Stepwise mutation of a nanobody against a CENP-V/GFA domain-containing protein

The starting design was a 118-residue nanobody (VHH) modelled with all three CDR loops against a CENP-V/GFA domain-containing protein from Pseudomonadota. All structures and effects on binding were computed, not measured. Residues are numbered sequentially along each chain, without an antibody numbering scheme.

Target sequence: MKRHIGSCSCGEIEFCFENDPINSIFCYCKACQALTGSDKWFGVWVPKDNFNFTKGTPSSYTRKGNSSQNVNYLFCGKCSTAVCAEITAGNFYSVSATALQNNEFQPRMSIYASSAPSWATFPSGLPTFDTLPPGMGG

Starting nanobody: EVQLVESGGGLVQPGRSLTLSCAASGFDLYYYIVGWYRQAPGKQRELVAAILFDSTKYADSVKGRFTISRDNAKNSIYLQMNSLRPEDTALYYCARRDLFRRGKPDVWGQGTQVTVSS

Backbone model:
Amino acid sequence: MKRHIGSCSCGEIEFCFENDPINSIFCYCKACQALTGSDKWFGVWVPKDNFNFTKGTPSSYTRKGNSSQNVNYLFCGKCSTAVCAEITAGNFYSVSATALQNNEFQPRMSIYASSAPSWATFPSGLPTFDTLPPGMGG
Amino acid sequence: EVQLVESGGGLVQPGRSLTLSCAASGFDLYYYIVGWYRQAPGKQRELVAAILFDSTKYADSVKGRFTISRDNAKNSIYLQMNSLRPEDTALYYCARRDLFRRGKPDVWGQGTQVTVSS
Repeated sequence: MKRHIGSCSCGEIEFCFENDPINSIFCYCKACQALTGSDKWFGVWVPKDNFNFTKGTPSSYTRKGNSSQNVNYLFCGKCSTAVCAEITAGNFYSVSATALQNNEFQPRMSIYASSAPSWATFPSGLPTFDTLPPGMGG
Repeated sequence: EVQLVESGGGLVQPGRSLTLSCAASGFDLYYYIVGWYRQAPGKQRELVAAILFDSTKYADSVKGRFTISRDNAKNSIYLQMNSLRPEDTALYYCARRDLFRRGKPDVWGQGTQVTVSS
């Protein structure tokens, strides 16, 4: 079994997840732009059953997602690091790739590319979807 | 047209192995939750194993004995069933589900019978 560990910038929040993630995805939607102050969020998608907070209790903020189901942002209340987003529509956490302690995940596709700002670029060689691929609501 | 076609079922003795195959046509199975379900006589259909991208899930009753896998080039999934027991006897179905559309799978195969008996 493979175990992956991460934390917020200040160390007050720690988490882990077990086994392989579902996927590793660049999301260019408007909400992700607002969350990051950039063109995208790099999320590692982890089944909720495989994910645990191991230190501290994150702060939360809830918004409606594109499916009209809740998206719950989980972040450090002290240092503001966005740790993950709970995607209730798919029953998984989208974990910040950069909150993980190692760099073993690479993006495997881009989603919501039609929402990207005009200055964004999309890595060549990745499948790129205007919204979502067929089996993921698209 | 969208289809899933199972094969590989049969009659086997307890303790032996079988491999089931499911070929998809009309769609790319890589982007869907795809998996194996089984229905024993008089029982409800239950999930056995599922795969989505790099993630797999198994029913507790088959963990350690069954393995799901995917061959993207052949647009197919497989179920390797080891250490078979009489209680694994069932009609086995391949099915797909959209990650964000709740509910049961929207496309099913016709099923392949597995019978484990002396």

In CDR1, Y30 hydrogen-bonded to target R108, while Y31 and Y32 lay against target M109, F129 and the P133 to G135 stretch of the C-terminal loop. In CDR2, L52, F53 and S55 gathered around target I22, and D54 formed a salt bridge with target R108. In CDR3, D98, L99 and F100 converged on target M136, with L99 also reaching target W45 and F100 reaching target F92. Each step mutated the incumbent, the best nanobody up to that point.

1. D98M was favored by the calculation and became the incumbent. The CDR3 aspartate had rested on target G135 and M136 and hydrogen-bonded to the backbone of G137, whereas methionine contacted only G135. These reduced contacts did not explain the gain, although an uncharged side chain may have been easier to bury against this largely nonpolar loop.

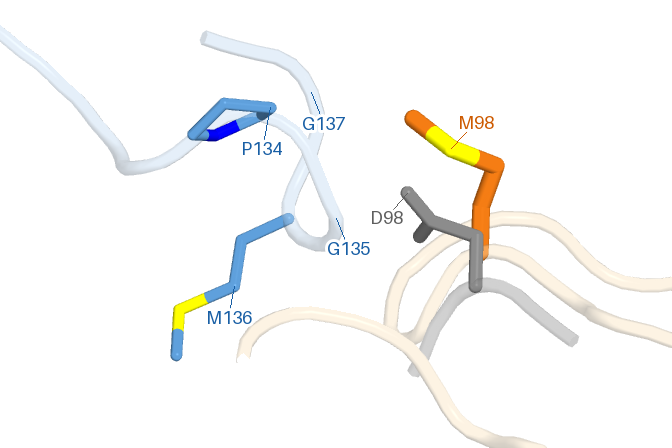
D98M beside target G135, M136 and G137, with the old side chain in gray, the new one in orange and target residues in blue. Each close-up shows one of several predicted models, with close polar atoms joined by dashes; the text goes by what most predictions agree on, which may be fewer bonds.

2. F53Y made no appreciable difference, and the incumbent was retained. Either ring at this CDR2 position lay against target I22, N23, M109 and M136. The site apparently had room for the added hydroxyl but gained little from it.

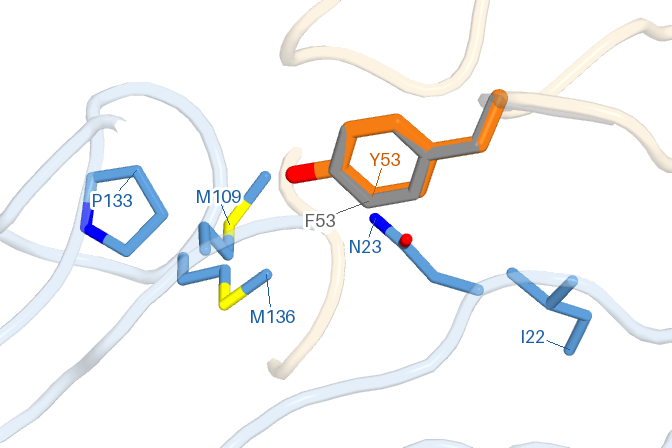
F53Y with target I22, N23, M109 and M136.

3. D54P+L99I+R102A was strongly disfavored and was discarded. In the incumbent, D54 paired with target R108 and made a main-chain hydrogen bond to target I22. Binder L99 contacted target W45 and M136 and bonded to the G135 backbone, while binder R102 only grazed target T88. The variant could not be placed reliably. Proline, which lacks an amide hydrogen, may have disturbed the CDR2 backbone, and isoleucine may have fitted differently, but no single cause was isolated.

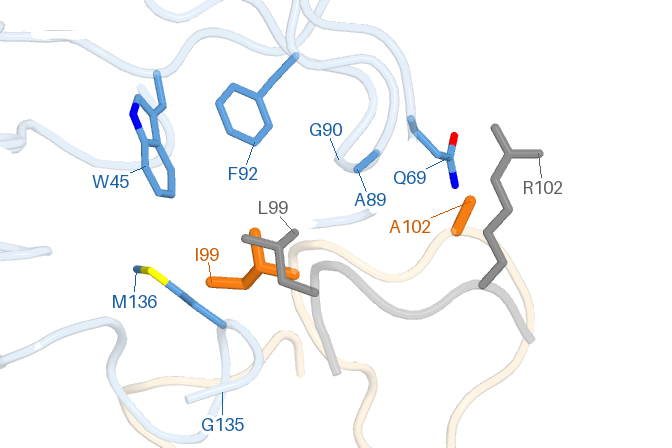
L99I and R102A with target W45, Q69, F92, G135 and M136.

4. The calculation favored L52V+F53Y+S55Y, and all three CDR2 mutations were carried forward. The shorter V52 nearly lost touch with target I22, Y53 kept the contacts of the phenylalanine, and Y55 retained target I22 while extending to P47. Because F53Y alone had been neutral, the new contact between an aromatic ring and a proline, generally a good pairing, was a plausible source of the gain, though S55Y was not tested alone.

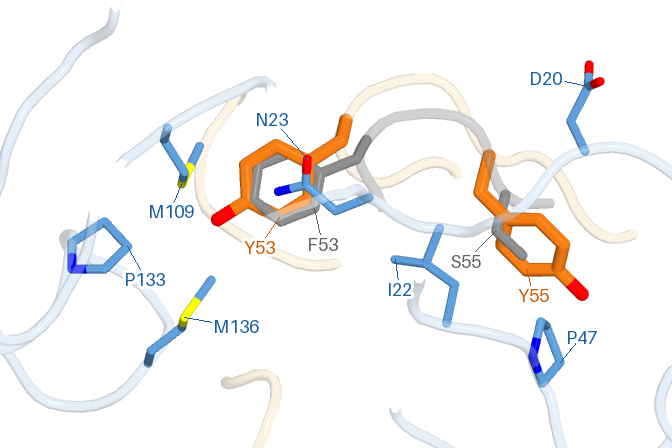
F53Y and S55Y with target I22, N23, P47 and M109.

5. Y32N+Y53V was disfavored by a wide margin and was not kept. Binder Y32 had covered target P134 and G135, and binder Y53 had spanned target I22, N23, M109 and M136. No dependable binding geometry emerged for the variant. Replacing broad rings with shorter side chains in both CDR1 and CDR2 probably removed too much packing surface.

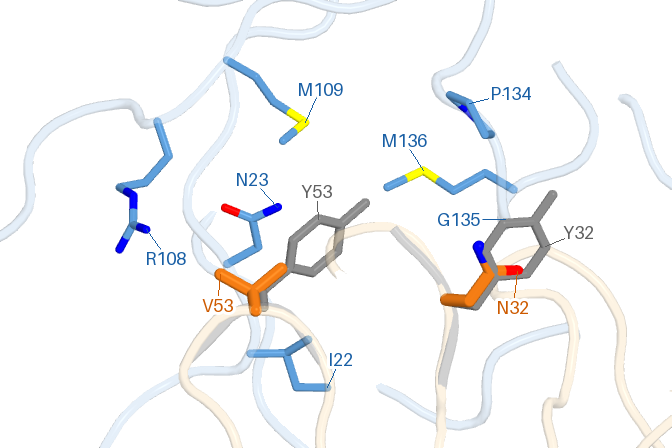
Y53V and Y32N, with the variant laid onto the earlier design's pose, near target I22, N23, M109, P134 and G135.

6. Y32R+D54E+Y55W was heavily disfavored, leaving the incumbent in place. The mutations affected the ring on target P134 and G135, the salt bridge to target R108 and the ring on target I22 and P47. Glutamate preserved the charge and tryptophan the aromatic character, yet the modelled complex was too uncertain to interpret. Their extra bulk could have been responsible, as could an arginine facing an uncharged loop.

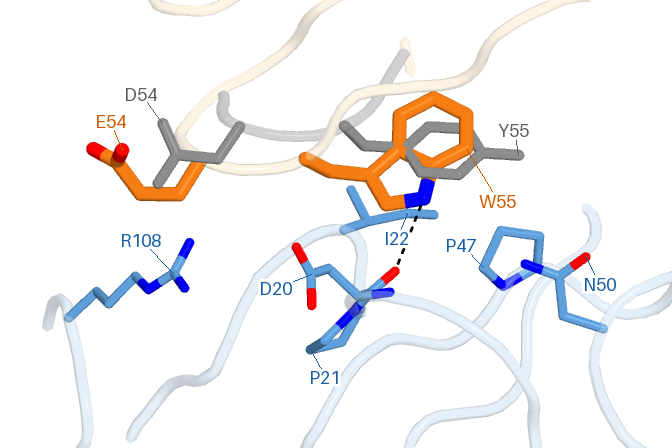
Y55W and D54E with target D20, I22, P47 and R108.

7. The single mutation Y31V was strongly disfavored and was dropped. This CDR1 tyrosine had nestled against target F129, P133 and P134, and with valine the nanobody no longer docked convincingly. Here the loss could be assigned to one position. A short, branched side chain presumably could not span the phenylalanine and proline rings, so hydrophobic character alone appeared insufficient.

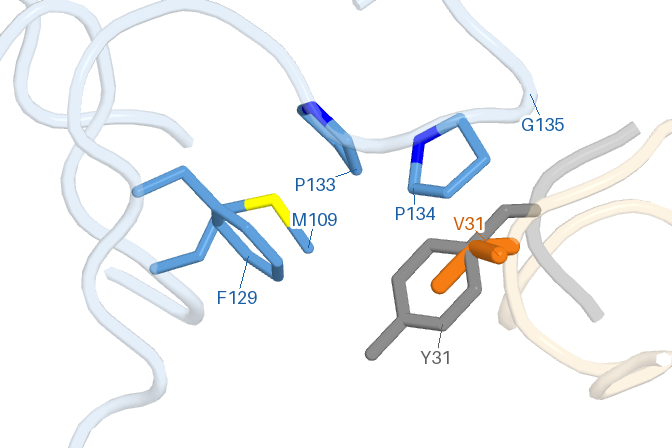
Y31V with target M109, F129, P133 and P134.

8. M98S+F100L came out about level with the incumbent and did not replace it. In CDR3, M98 had leaned on target G135, whereas serine only skimmed G135 and G138. Leucine kept the contacts of F100 with target F92 and M136, gave up W45, A89 and G90, and added a main-chain hydrogen bond to M136. That bond may have offset the lost packing.

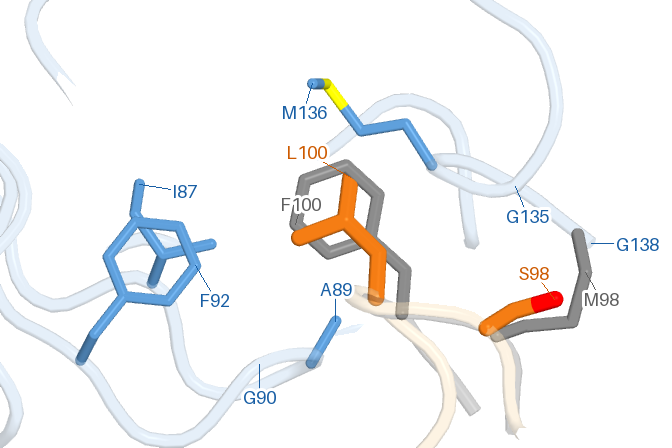
F100L and M98S with target A89, G90, F92, G135 and M136.

9. The calculation sharply disfavored Y30E+F100M, which was set aside. Binder Y30 had hydrogen-bonded to target R108, and binder F100 had sat among target W45, A89, G90, F92 and M136. Although glutamate could in principle pair with arginine, the variant had no trustworthy placement. The tolerance of leucine in step 8 cast some suspicion on Y30E, but a flexible methionine might also have filled the hydrophobic patch poorly.

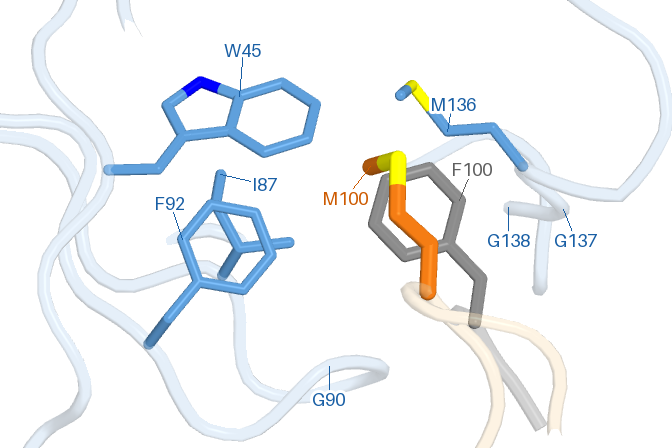
F100M with target W45, G90, F92 and M136.

10. L29I+R101S was favored and gave a new incumbent. Position 29 in CDR1 had no persistent target contact with either side chain, and position 101 in CDR3 stayed peripheral, brushing target A89 before and A89 and M136 afterwards. Elsewhere, target M136 gained a contact with binder M98 and a main-chain hydrogen bond with binder F100, while losing its contact with binder Y53. The benefit may therefore have been indirect, arising from how the loops settled.

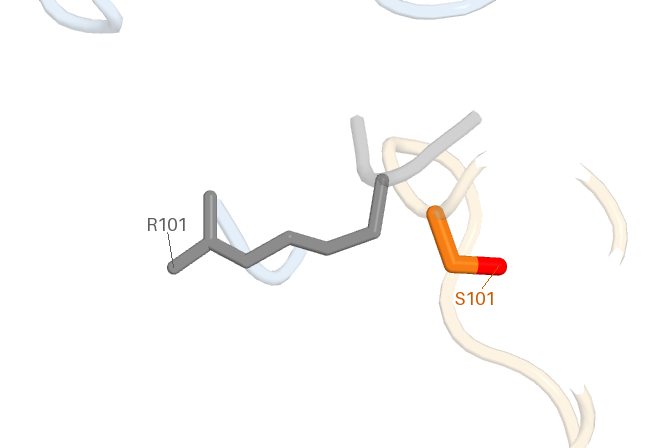
R101S, with no target residue close enough to be drawn.

11. Y53V+D54Y+R102L was strongly disfavored and was rejected. Valine kept target N23 but lost I22 and M109. Y54 exchanged the salt bridge for packing against target P21, N23, S24 and R108, with hydrogen bonds to S24, R108 and the Q106 backbone, while binder position 102 remained marginal. Binder Y31 traded target P134 for M109, and binder M98 lost target M136 and G137. Together with step 5, this suggested that position 53 needed its ring, and that new bonds nearby were no substitute.

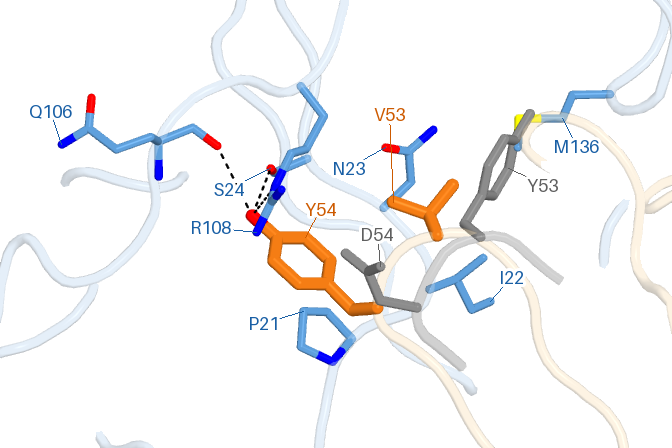
D54Y and Y53V with target P21, I22, N23, S24, Q106 and R108.

12. Y53F+Y55S+M98D, which restored three starting residues, was disfavored and was not adopted. F53 regained target M136, but S55 held only target I22, losing P21 and P47. D98 hydrogen-bonded to the backbone of target M136 and G137, while binder F100 lost its bond to M136 and binder Y31 slipped off target P134. The result agreed with steps 1 and 4, and added hydrogen bonds again did not ensure better predicted binding.

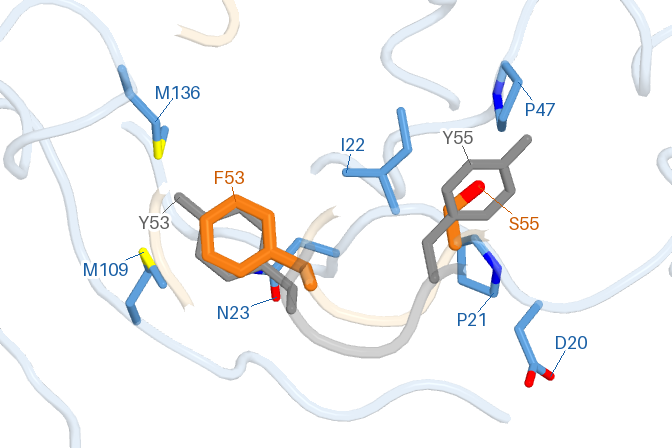
Y53F and Y55S with target P21, I22, P47 and M136.

13. The calculation disfavored Y53F+Y55S+R102K, and the incumbent stood. K102 hydrogen-bonded to target Q69, which arginine had scarcely reached, and binder D54 gained a main-chain bond to target I22. F53 again picked up target M136. However, S55 gave up target P21 and P47, binder M98 lost target M136 and G137, and binder F100 lost its main-chain bond. With the two rings at position 53 about equivalent in step 2, removal of Y55 was the likelier liability shared with step 12.

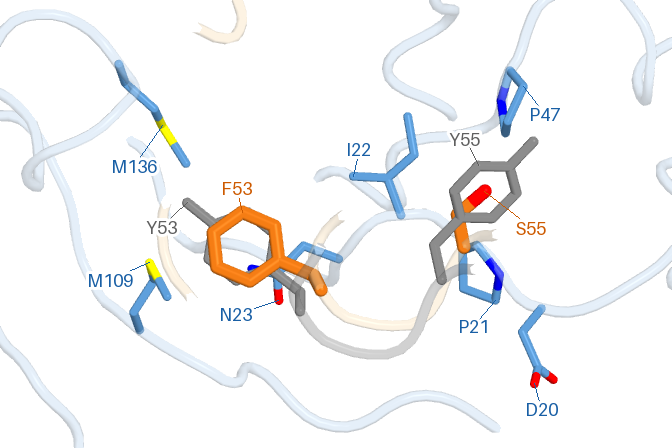
Y53F and Y55S near target P21, I22, N23, P47 and M109.

14. D54G+R97S+R102P was favored, and this variant took over as the incumbent. G54 gave up the salt bridge to target R108 and formed a main-chain hydrogen bond with target I22. In CDR3, position 97 had no lasting target contact before or after. Whereas R102 had only grazed target Q69, proline settled on target G90, which binder F100 vacated. Glycine may have eased the CDR2 turn and proline may have stiffened CDR3. Their contributions were not separated, but the salt bridge was dispensable in this combination.

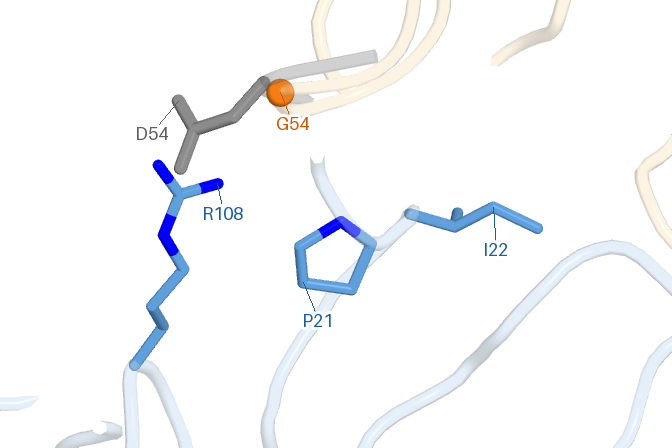
D54G with target P21, I22 and R108.

15. G54M+L99V was neither favored nor disfavored, so the incumbent was kept. M54 preserved the main-chain bond to target I22 and added packing against P21, I22, N23 and R108, while binder Y53 regained target M136. V99 retained target M136 and the bond to G135 but no longer reached W45. A gain in CDR2 may have cancelled a loss in CDR3, or both changes may have mattered little.

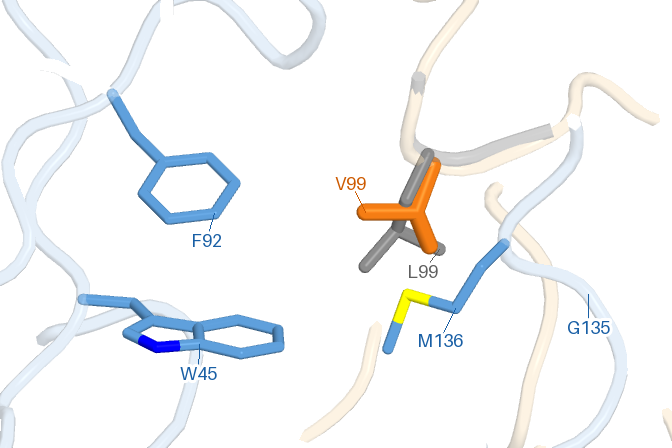
L99V with target W45, F92, G135 and M136.

16. Y55S+M98S+F100L was disfavored and was not carried forward. S55 lost target P47, and S98 replaced packing along target G135 to G137 with a hydrogen bond to the G135 backbone. L100 kept target A89 and M136 but lost F92 and the main-chain bond to M136. Since M98S+F100L had been neutral in step 8, the result again pointed to Y55S, although the CDR3 pair made different contacts in this background and may have contributed.

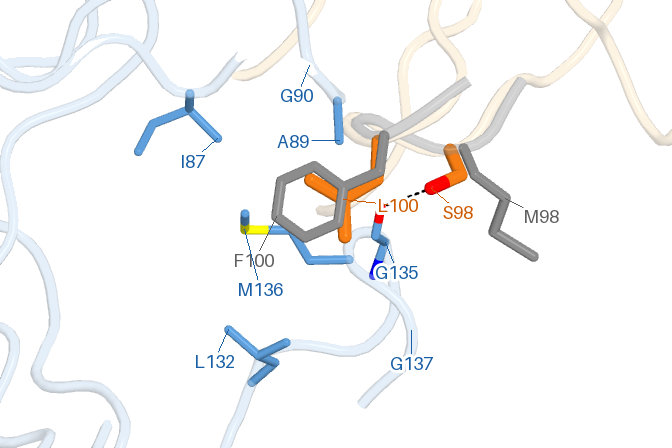
F100L and M98S with target A89, G135, M136 and G137.

The best design overall came from step 14 and carried L29I+L52V+F53Y+D54G+S55Y+R97S+D98M+R101S+R102P. The calculation strongly favored it over the starting nanobody, and its interface was predicted with confidence.

Final nanobody: EVQLVESGGGLVQPGRSLTLSCAASGFDIYYYIVGWYRQAPGKQRELVAAIVYGYTKYADSVKGRFTISRDNAKNSIYLQMNSLRPEDTALYYCARSMLFSPGKPDVWGQGTQVTVSS

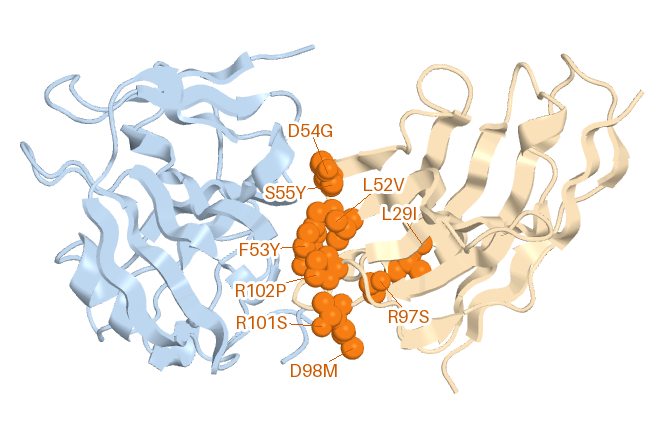
The whole final complex, with the target in pale blue, the binder in pale orange and side chains that differ from the start as orange spheres.

Overall, the predictions favored a binder that covered the target's nonpolar surfaces with aromatic rings and hydrogen-bonded to its exposed backbone. The clearest case was binder Y31 against target F129, P133 and P134. Combined mutations also supported tyrosine or phenylalanine at binder position 53, against target I22, N23 and M109, and tyrosine at 55, reaching target P47. In CDR3, the preferred design held the target's G135 to G137 stretch, W45 and F92 with hydrophobic M98, L99 and F100, and set P102 on target G90. Binder position 54 accepted glycine or methionine, each with a main-chain bond to target I22, and did not require a charge.

The predictions argued against valine at binder position 31 and ranked aspartate below methionine at 98. Valine at 53, a return to serine at 55, proline at 54 and replacements of Y30 or Y32 appeared only in disfavored combinations, which made them changes to avoid with less certainty. Extra side-chain hydrogen bonds did not rescue predicted binding when packing around target I22 and the C-terminal loop was lost.